Designing a minibinder against a DUF1203 domain-containing protein

The site on this DUF1203 domain-containing protein from Arthrodermataceae poses a mixed chemical problem. Much of it is loop, with prolines and other nonpolar side chains lying among acidic ones. A binder has to cover the nonpolar patches while accommodating nearby charges and backbone groups that would otherwise bond to water.

Target sequence: MQIIPLPAPVEVNQPSTIRSTITPTFGCAPCRRCLKNAALDEDVLLISYNPFLPENRDTPYSGAGPIFLHANECPWFVDSDDSDLGIPPQFHNRSLTARAYDAGNMMVWSKVVEGAKLMETLEREVFDDLELEVEYVHVHYTGPGCFAFKVIEEDYLMLK

Starting binder, a helical design of 77 residues: SEEEKLKKEIAELIEFIEGLIGKIDANKALFEETFKGILEDYEEGMPDKKIIKQLKSLAVILKEALPMNEYLKEQRQ

The two are predicted to dock like this:
Amino acid sequence: MQIIPLPAPVEVNQPSTIRSTITPTFGCAPCRRCLKNAALDEDVLLISYNPFLPENRDTPYSGAGPIFLHANECPWFVDSDDSDLGIPPQFHNRSLTARAYDAGNMMVWSKVVEGAKLMETLEREVFDDLELEVEYVHVHYTGPGCFAFKVIEEDYLMLK
Amino acid sequence: SEEEKLKKEIAELIEFIEGLIGKIDANKALFEETFKGILEDYEEGMPDKKIIKQLKSLAVILKEALPMNEYLKEQRQ
């Protein structure tokens, strides 16, 4: 399984884009590039983003929603340790909603899971279930419903 | 040997990532900085299996970025 943070580039110059500076009362603003919460006094963008673009948009499930992104460039999250439950620590105590889609971009499985159990649950209930035929999983923050990241199982060497 | 297989996989991943970065227009410098950081960690003694995981992670991000890069170019017309 592989976590895919926000692929670059994204259109940030939309009329609806909001720029904010993080204050003590702002709340959480998790960046989708680095998968870390933006720190105090950092600038963030709130943008409209459709995680089905470009290749998966032919479905009634396709739609845009809000995501935060560091206004200044930050590094992409890359998986660095096999022992860390397979997910950034910031997610461990959060409720997440996972939605699995097939090759026709139809939702075939969904579940609310604790972040610490997400990758174990996806392995056991989604990717190890060969009858389910899942192509990708979208992960959302439960409650606000915002897109967080994508998960696939594919070995990069098996793809052209 | 297992060590020889891991070194070969690392070399293949490096070549693959270099090829993908060569196709990226947007954020190319940031991808190059991320890649350089991984390689510097490897030179400083990070285990072969850990570097392979990081390189695979970057390769997947680059593969997802290519279609989006082309899509956004088309939308700017």
């Amino acid at each position: 399984m592989q976590i895919i943070p926000l692929p670059a580039p994204v259109e940030v110059n939309q009329p609806s884009t909001i720029r904010s500076t993080i204050t003590p009362t702002f709340g959480c603003a998790p960046c989708r590039r680095c998968l870390k919460n933006a720190a105090l006094d950092e600038d963030v963008l709130l943008i409209s983003y459709n995680p089905f673009l470009p290749e998966n948009r032919d479905t009634p499930y396709s739609g845009a929603g809000p995501i935060f992104l560091h206004a200044n460039e930050c590094p992409w999250f890359v998986d660095s340790d096999d022992s860390d439950l397979g997910i950034p620590p910031q997610f461990h105590n959060r409720s997440l909603t996972a939605r699995a889609y097939d090759a026709g971009n139809m939702m075939v499985w969904s579940k609310v899971v604790e972040g610490a159990k997400l990758m174990e649950t996806l392995e056991r209930e989604v990717f190890d279930d060969l009858e389910l035929e899942v192509e990708y999983v979208h992960v959302h923050y439960t409650g606000p419903g915002c897109f967080a990241f994508k998960v696939i199982e594919e070995d990069y060497l098996m793809l052209k | 040997s297992e060590e020889e297989k891991l070194k070969k996989e690392i070399a293949e991943l490096i070549e693959f990532i270099e090829g993908l970065i060569g196709k990226i227009d947007a954020n190319k410098a940031l991808f190059e900085e991320t890649f350089k950081g991984i390689l510097e960690d490897y030179e400083e003694g990070m285990p072969d299996k850990k570097i392979i995981k990081q390189l695979k992670s970057l390769a997947v991000i680059l593969k997802e970025a290519l279609p989006m890069n082309e899509y956004l170019k088309e939308q700017r017309q």

All structures and effects on binding described here are a prediction model's estimates, and none has been measured. Each variant is built on the best design so far and compared with it.

Variant 1. Three changes go into the binder's third helix: glutamine 54 to lysine, serine 57 to threonine and lysine 63 to tyrosine. The variant comes out ahead in the prediction. Lys54 settles against target Val78 and Asp79, which the glutamine only grazed. Thr57 gives up serine's hydrogen bond to the target's Asp79 backbone, bonds to Gln2 instead and packs on Ile4 and Val78. Tyr63 merely brushes target Lys160. Positive charge beside an acidic loop and an extra methyl beside nonpolar residues may both help, though their effects cannot be separated. All three changes are carried forward.

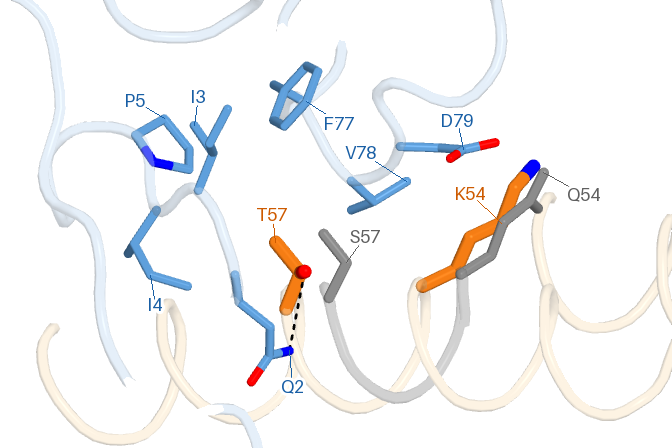
Serine 57 to threonine and glutamine 54 to lysine near target Gln2, Ile4, Val78 and Asp79, with old side chains gray, new ones orange and target residues blue. Throughout, dashed lines are the polar contacts of just the one model drawn; the text goes by what most predictions agree on, which may be fewer bonds.

Variant 2. With lysine 54 to glutamine and tyrosine 63 to arginine, the design comes out behind in the prediction. Gln54 still lies against target Val78 and Asp79, and Arg63 reaches target Leu159. Losing a positive charge near the acidic loop may be the cost, but binder Val60 also slips off target Tyr156, and neither change is tested alone.

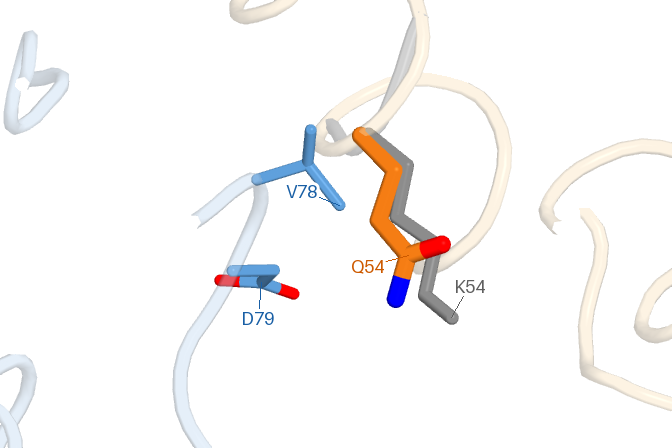
Lysine 54 to glutamine beside target Val78 and Asp79.

Variant 3. Asparagine 27 to isoleucine, in a binder loop, is paired with glutamate 64 to leucine in the third helix. The prediction puts the pair behind. Ile27 packs on target Ala8 and Trp76, where asparagine had little contact. Leu64 meets target Pro7 but cannot keep glutamate's salt bridge to Lys150, and binder Thr57 loses its bond to target Gln2. The added nonpolar contact apparently does not repay these polar losses.

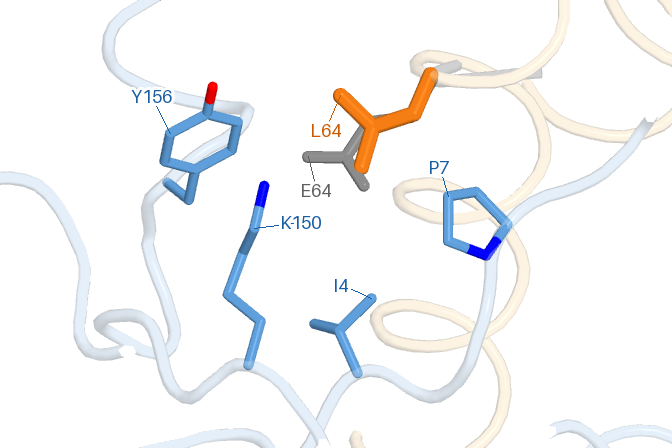
Glutamate 64 to leucine near target Ile4, Pro7, Lys150 and Tyr156.

Variant 4. The changes are asparagine 27 to lysine, valine 60 to isoleucine and proline 67 to phenylalanine, and together they fall behind in the prediction. Lys27 forms a salt bridge with target Glu73 but sits close to Arg33, whose like charge may offset the gain. Ile60 keeps valine's contacts with target Ile4, Ile152 and Leu157 while losing Tyr156. Phe67 rests on target Glu55, an unpromising partner for a nonpolar ring.

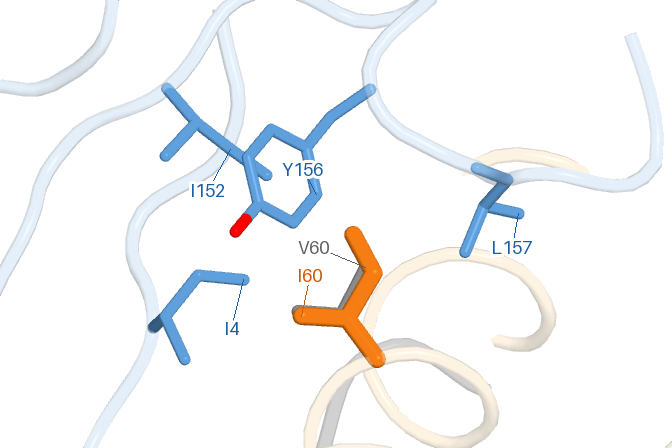
Valine 60 to isoleucine among target Ile4, Ile152, Tyr156 and Leu157.

Variant 5. This variant carries phenylalanine 16 to isoleucine, threonine 34 to asparagine and valine 60 to threonine, one in each helix. It comes out behind in the prediction. Ile16 no longer reaches target Leu157, and Thr60 loses both Ile152 and Leu157. Threonine has roughly valine's shape, but its hydroxyl probably suits this nonpolar patch less well. Asn34 gains a hydrogen bond to the target's Trp76 backbone, which does not rescue the combination.

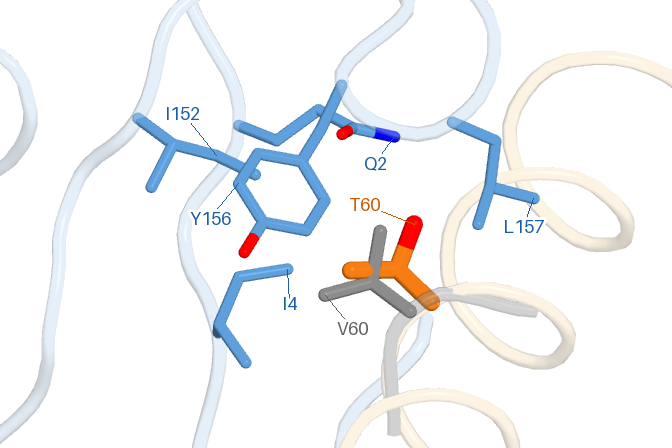
Valine 60 to threonine near target Ile4, Ile152, Tyr156 and Leu157.

Variant 6. Lysine 56 to alanine and isoleucine 61 to methionine, both in the third helix, leave the design behind in the prediction. Ala56 bonds through its backbone to target Gln2, but lysine's salt bridge to Glu154 is gone. Met61 covers target Pro5 and Trp76 as isoleucine did. The lost charge pair is the more visible cause, although methionine's flexibility could also cost something.

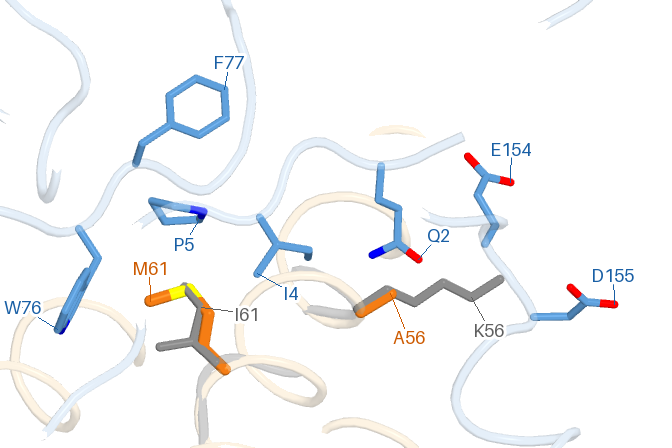
Isoleucine 61 to methionine and lysine 56 to alanine near target Gln2, Pro5, Trp76 and Glu154.

Variant 7. Next come lysine 56 to proline, proline 67 to isoleucine and asparagine 69 to leucine. The design lands far behind in the prediction. The model cannot place it reliably on the target, so its contacts are unknown. Proline removes the charge that paired with target Glu154 and, lacking a backbone NH, may disturb the third helix. The other changes alter residues that lay near target Pro54 and Pro9, and may contribute.

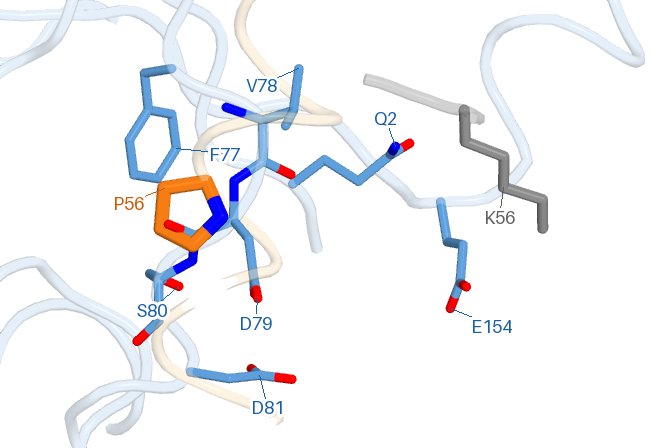
Lysine 56 to proline near target Gln2, Asp79 and Glu154, with the variant laid onto the earlier design's pose.

Variant 8. Isoleucine 38 to asparagine, isoleucine 61 to phenylalanine and leucine 72 to histidine come out far behind in the prediction. Here too the binder's placement is uncertain. The original residues all covered nonpolar parts of the target: Ile38 on Val78, Ile61 on Pro5 and Trp76, and Leu72 on Pro9 and Val10. Making the outer positions polar while enlarging the central one plausibly spoils that fit.

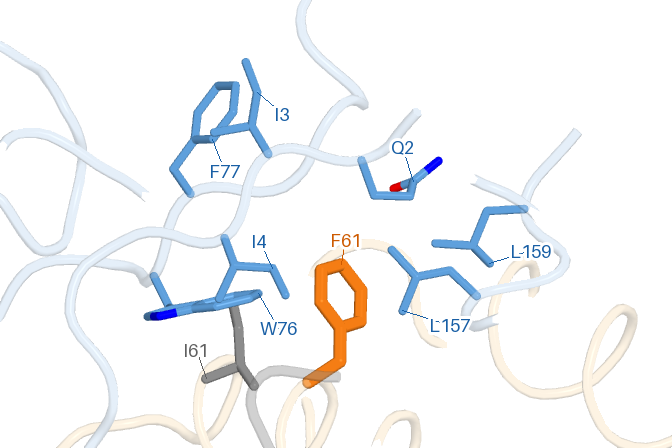
Isoleucine 61 to phenylalanine with target Ile4, Trp76 and Phe77.

Variant 9. The third helix takes lysine 54 to alanine and alanine 59 to aspartate. The prediction places the result far behind, with no dependable binding arrangement. Alanine removes most of the side chain that lay on target Val78 and Asp79. Aspartate puts a charge where a methyl grazed target Leu157, and is also a poorer helix former. Either change could be responsible.

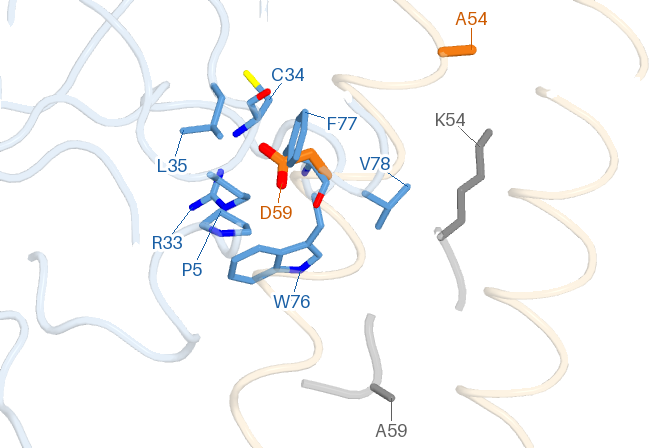
Lysine 54 to alanine and alanine 59 to aspartate with target Pro5, Trp76 and Val78, the variant laid onto the earlier design's pose.

Variant 10. Combining valine 60 to threonine with tyrosine 71 to threonine puts the design far behind in the prediction. Thr60 holds only target Ile4. Thr71, late in the third helix, loses the tyrosine's contacts with target Leu53, Pro54 and Arg57, and binder Met68 also leaves Leu53. Variant 5 contained Thr60 and suffered less, which suggests the ring matters, though the accompanying changes differ.

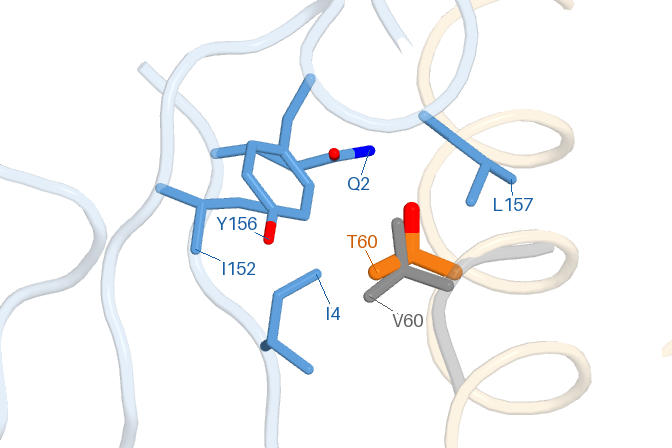
Valine 60 to threonine beside target Gln2, Ile4, Ile152, Tyr156 and Leu157.

Variant 11. Two side chains shrink, phenylalanine 16 to leucine and glutamate 64 to aspartate, and the design comes out behind in the prediction. Asp64 preserves the salt bridge to target Lys150 and adds contact with Pro7. Leu16, however, loses target Leu157 and only skims Leu159. Keeping the charge pair is thus not enough here, perhaps because the missing ring or aspartate's shorter reach loosens the surrounding packing.

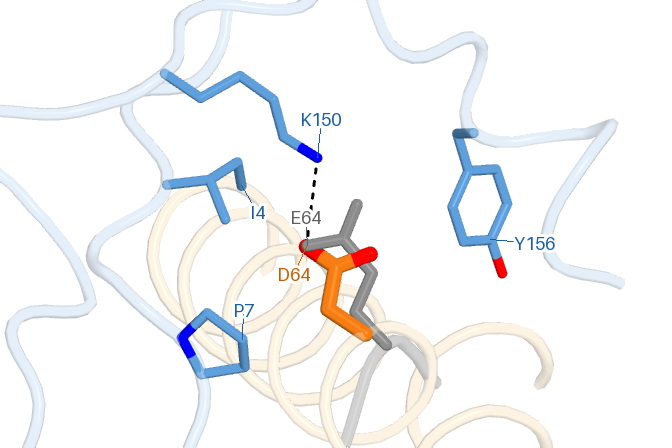
Glutamate 64 to aspartate near target Pro7 and Lys150.

Variant 12. Phenylalanine 16 to leucine is joined by isoleucine 38 to valine and arginine 76 to asparagine. In the prediction, this set falls behind. Leu16 has no stable target partner, and Val38 in the second helix scarcely reaches target Val78, which isoleucine covered. Binder position 76 stays only loosely near target Glu11. Reduced nonpolar coverage is a reasonable explanation.

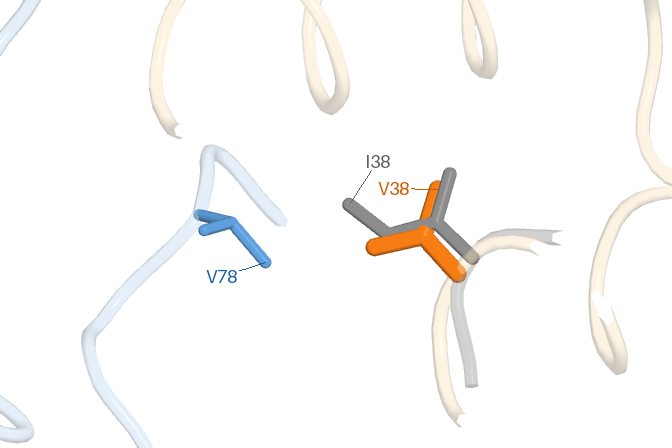
Isoleucine 38 to valine beside target Val78.

Variant 13. With alanine 65 to serine and proline 67 to lysine, both in the third helix, the design comes out ahead in the prediction. Alanine only brushed target residues Pro7 to Pro9, whereas Ser65 packs on Ala8 and hydrogen-bonds to its backbone. Lys67 trades proline's faint contact with target Pro54 for packing on Glu55, a compatible charge, although no salt bridge appears. Removing proline may also steady the helix, but its replacements in variants 4 and 7 did not carry those designs ahead. The two changes share the credit and are carried forward.

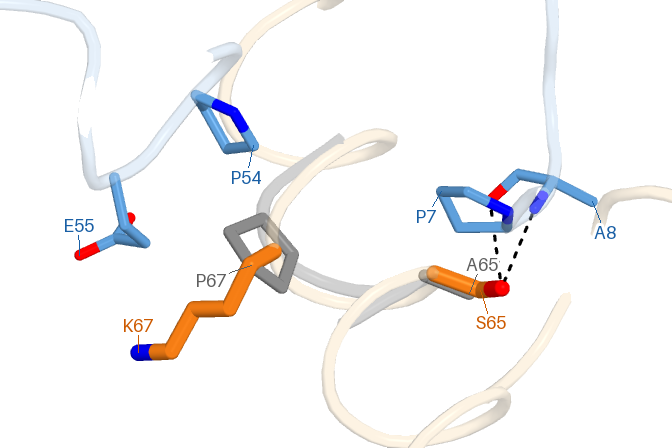
Alanine 65 to serine and proline 67 to lysine near target Pro7, Ala8, Pro54 and Glu55.

Variant 14. The changes are phenylalanine 16 to alanine, lysine 53 to leucine and valine 60 to isoleucine. They come out behind the best design so far in the prediction. Ala16 loses target Leu157. Leu53 keeps the backbone bond to target Gln2 but forfeits the salt bridge to Asp79, and binder Lys56 loses its bridge to target Glu154. This time Ile60 adds contact with target Tyr156, so the losses elsewhere look the likelier cause.

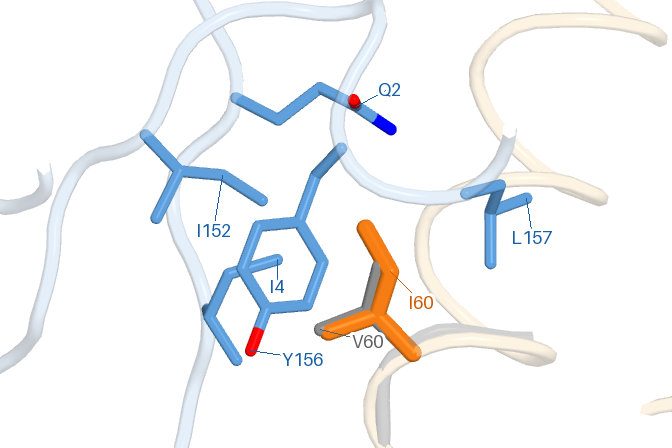
Valine 60 to isoleucine with target Ile4, Ile152, Tyr156 and Leu157.

Variant 15. Phenylalanine 31 to asparagine, lysine 50 to tyrosine and isoleucine 61 to phenylalanine finish far behind in the prediction. Asn31, in the second helix, hydrogen-bonds to target Trp76 in place of the ring's packing on Ala8 and Trp76. Tyr50 loses lysine's salt bridge to target Asp81. Phe61 spreads onto target Pro7 and Ala8, while binder Leu30 leaves target Arg33 and Cys74. The larger ring may be displacing its neighbors, so wider contact need not mean a better fit.

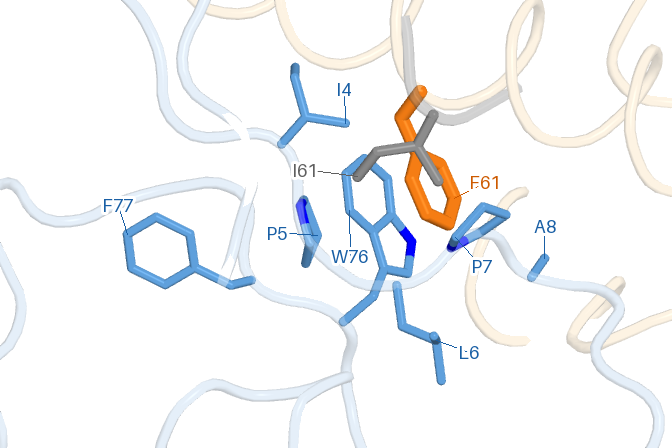
Isoleucine 61 to phenylalanine among target Pro5, Pro7, Ala8 and Trp76.

Variant 16. Isoleucine 61 to glutamate and glutamate 64 to isoleucine exchange a nonpolar and a charged side chain. The exchange comes out far behind in the prediction. Glu61 hydrogen-bonds to target Trp76, but holding a carboxylate against Pro5 and Trp76 probably carries a heavy cost in lost hydration. Ile64 touches target Pro7 and gives up the salt bridge to Lys150.

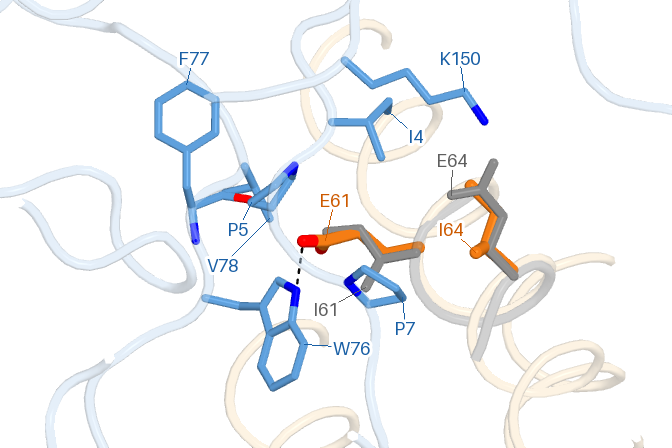
Isoleucine 61 to glutamate and glutamate 64 to isoleucine near target Pro5, Pro7, Trp76 and Lys150.

The best design overall is variant 13, which carries Lys54, Thr57 and Tyr63 from variant 1 along with Ser65 and Lys67. It comes out far ahead of the start in the prediction, and its interface is modelled with confidence.

Final binder: SEEEKLKKEIAELIEFIEGLIGKIDANKALFEETFKGILEDYEEGMPDKKIIKKLKTLAVILYESLKMNEYLKEQRQ

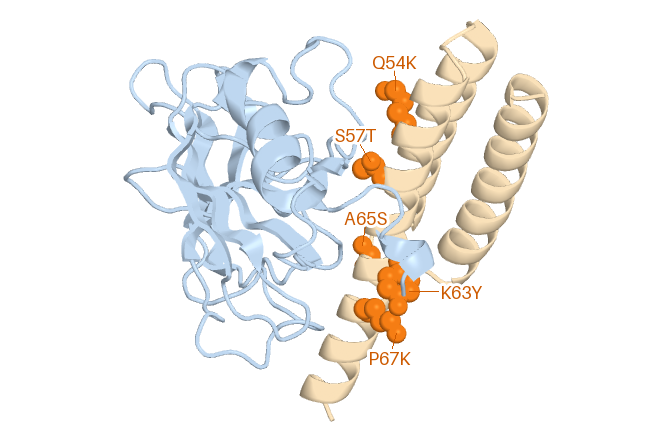
The whole final complex, with the target pale blue, the binder pale orange and the side chains that differ from the start as orange spheres.

Because every variant combines changes, what this target wants is inferred from patterns. The predictions favor a nonpolar center on the binder's third helix, with Val60 against target Ile4, Ile152 and Leu157, and Ile61 against target Pro5 and Trp76. Binder Leu30 and Phe31 also cover target Trp76, and binder Ile38 covers target Val78. Aromatic rings appear useful at binder positions 16, by target Leu157, and 71, by target Leu53 and Pro54, where binder Met68 also packs.

Around this center, the predictions favor matched charges. Binder lysines 50, 53 and 54 face target Asp79 and Asp81, binder Lys56 and Lys67 face target Glu154 and Glu55, and binder Glu64 pairs with target Lys150. Small hydroxyl side chains suit binder positions 57 and 65, where they can bond to target Gln2 and the Val78 and Ala8 backbones.

The predictions argue against polar residues at binder position 60, charge or an aromatic ring at 61, smaller side chains at 16, 38 and 71, and proline at 56. They also disfavor giving up salt bridges for extra nonpolar contact.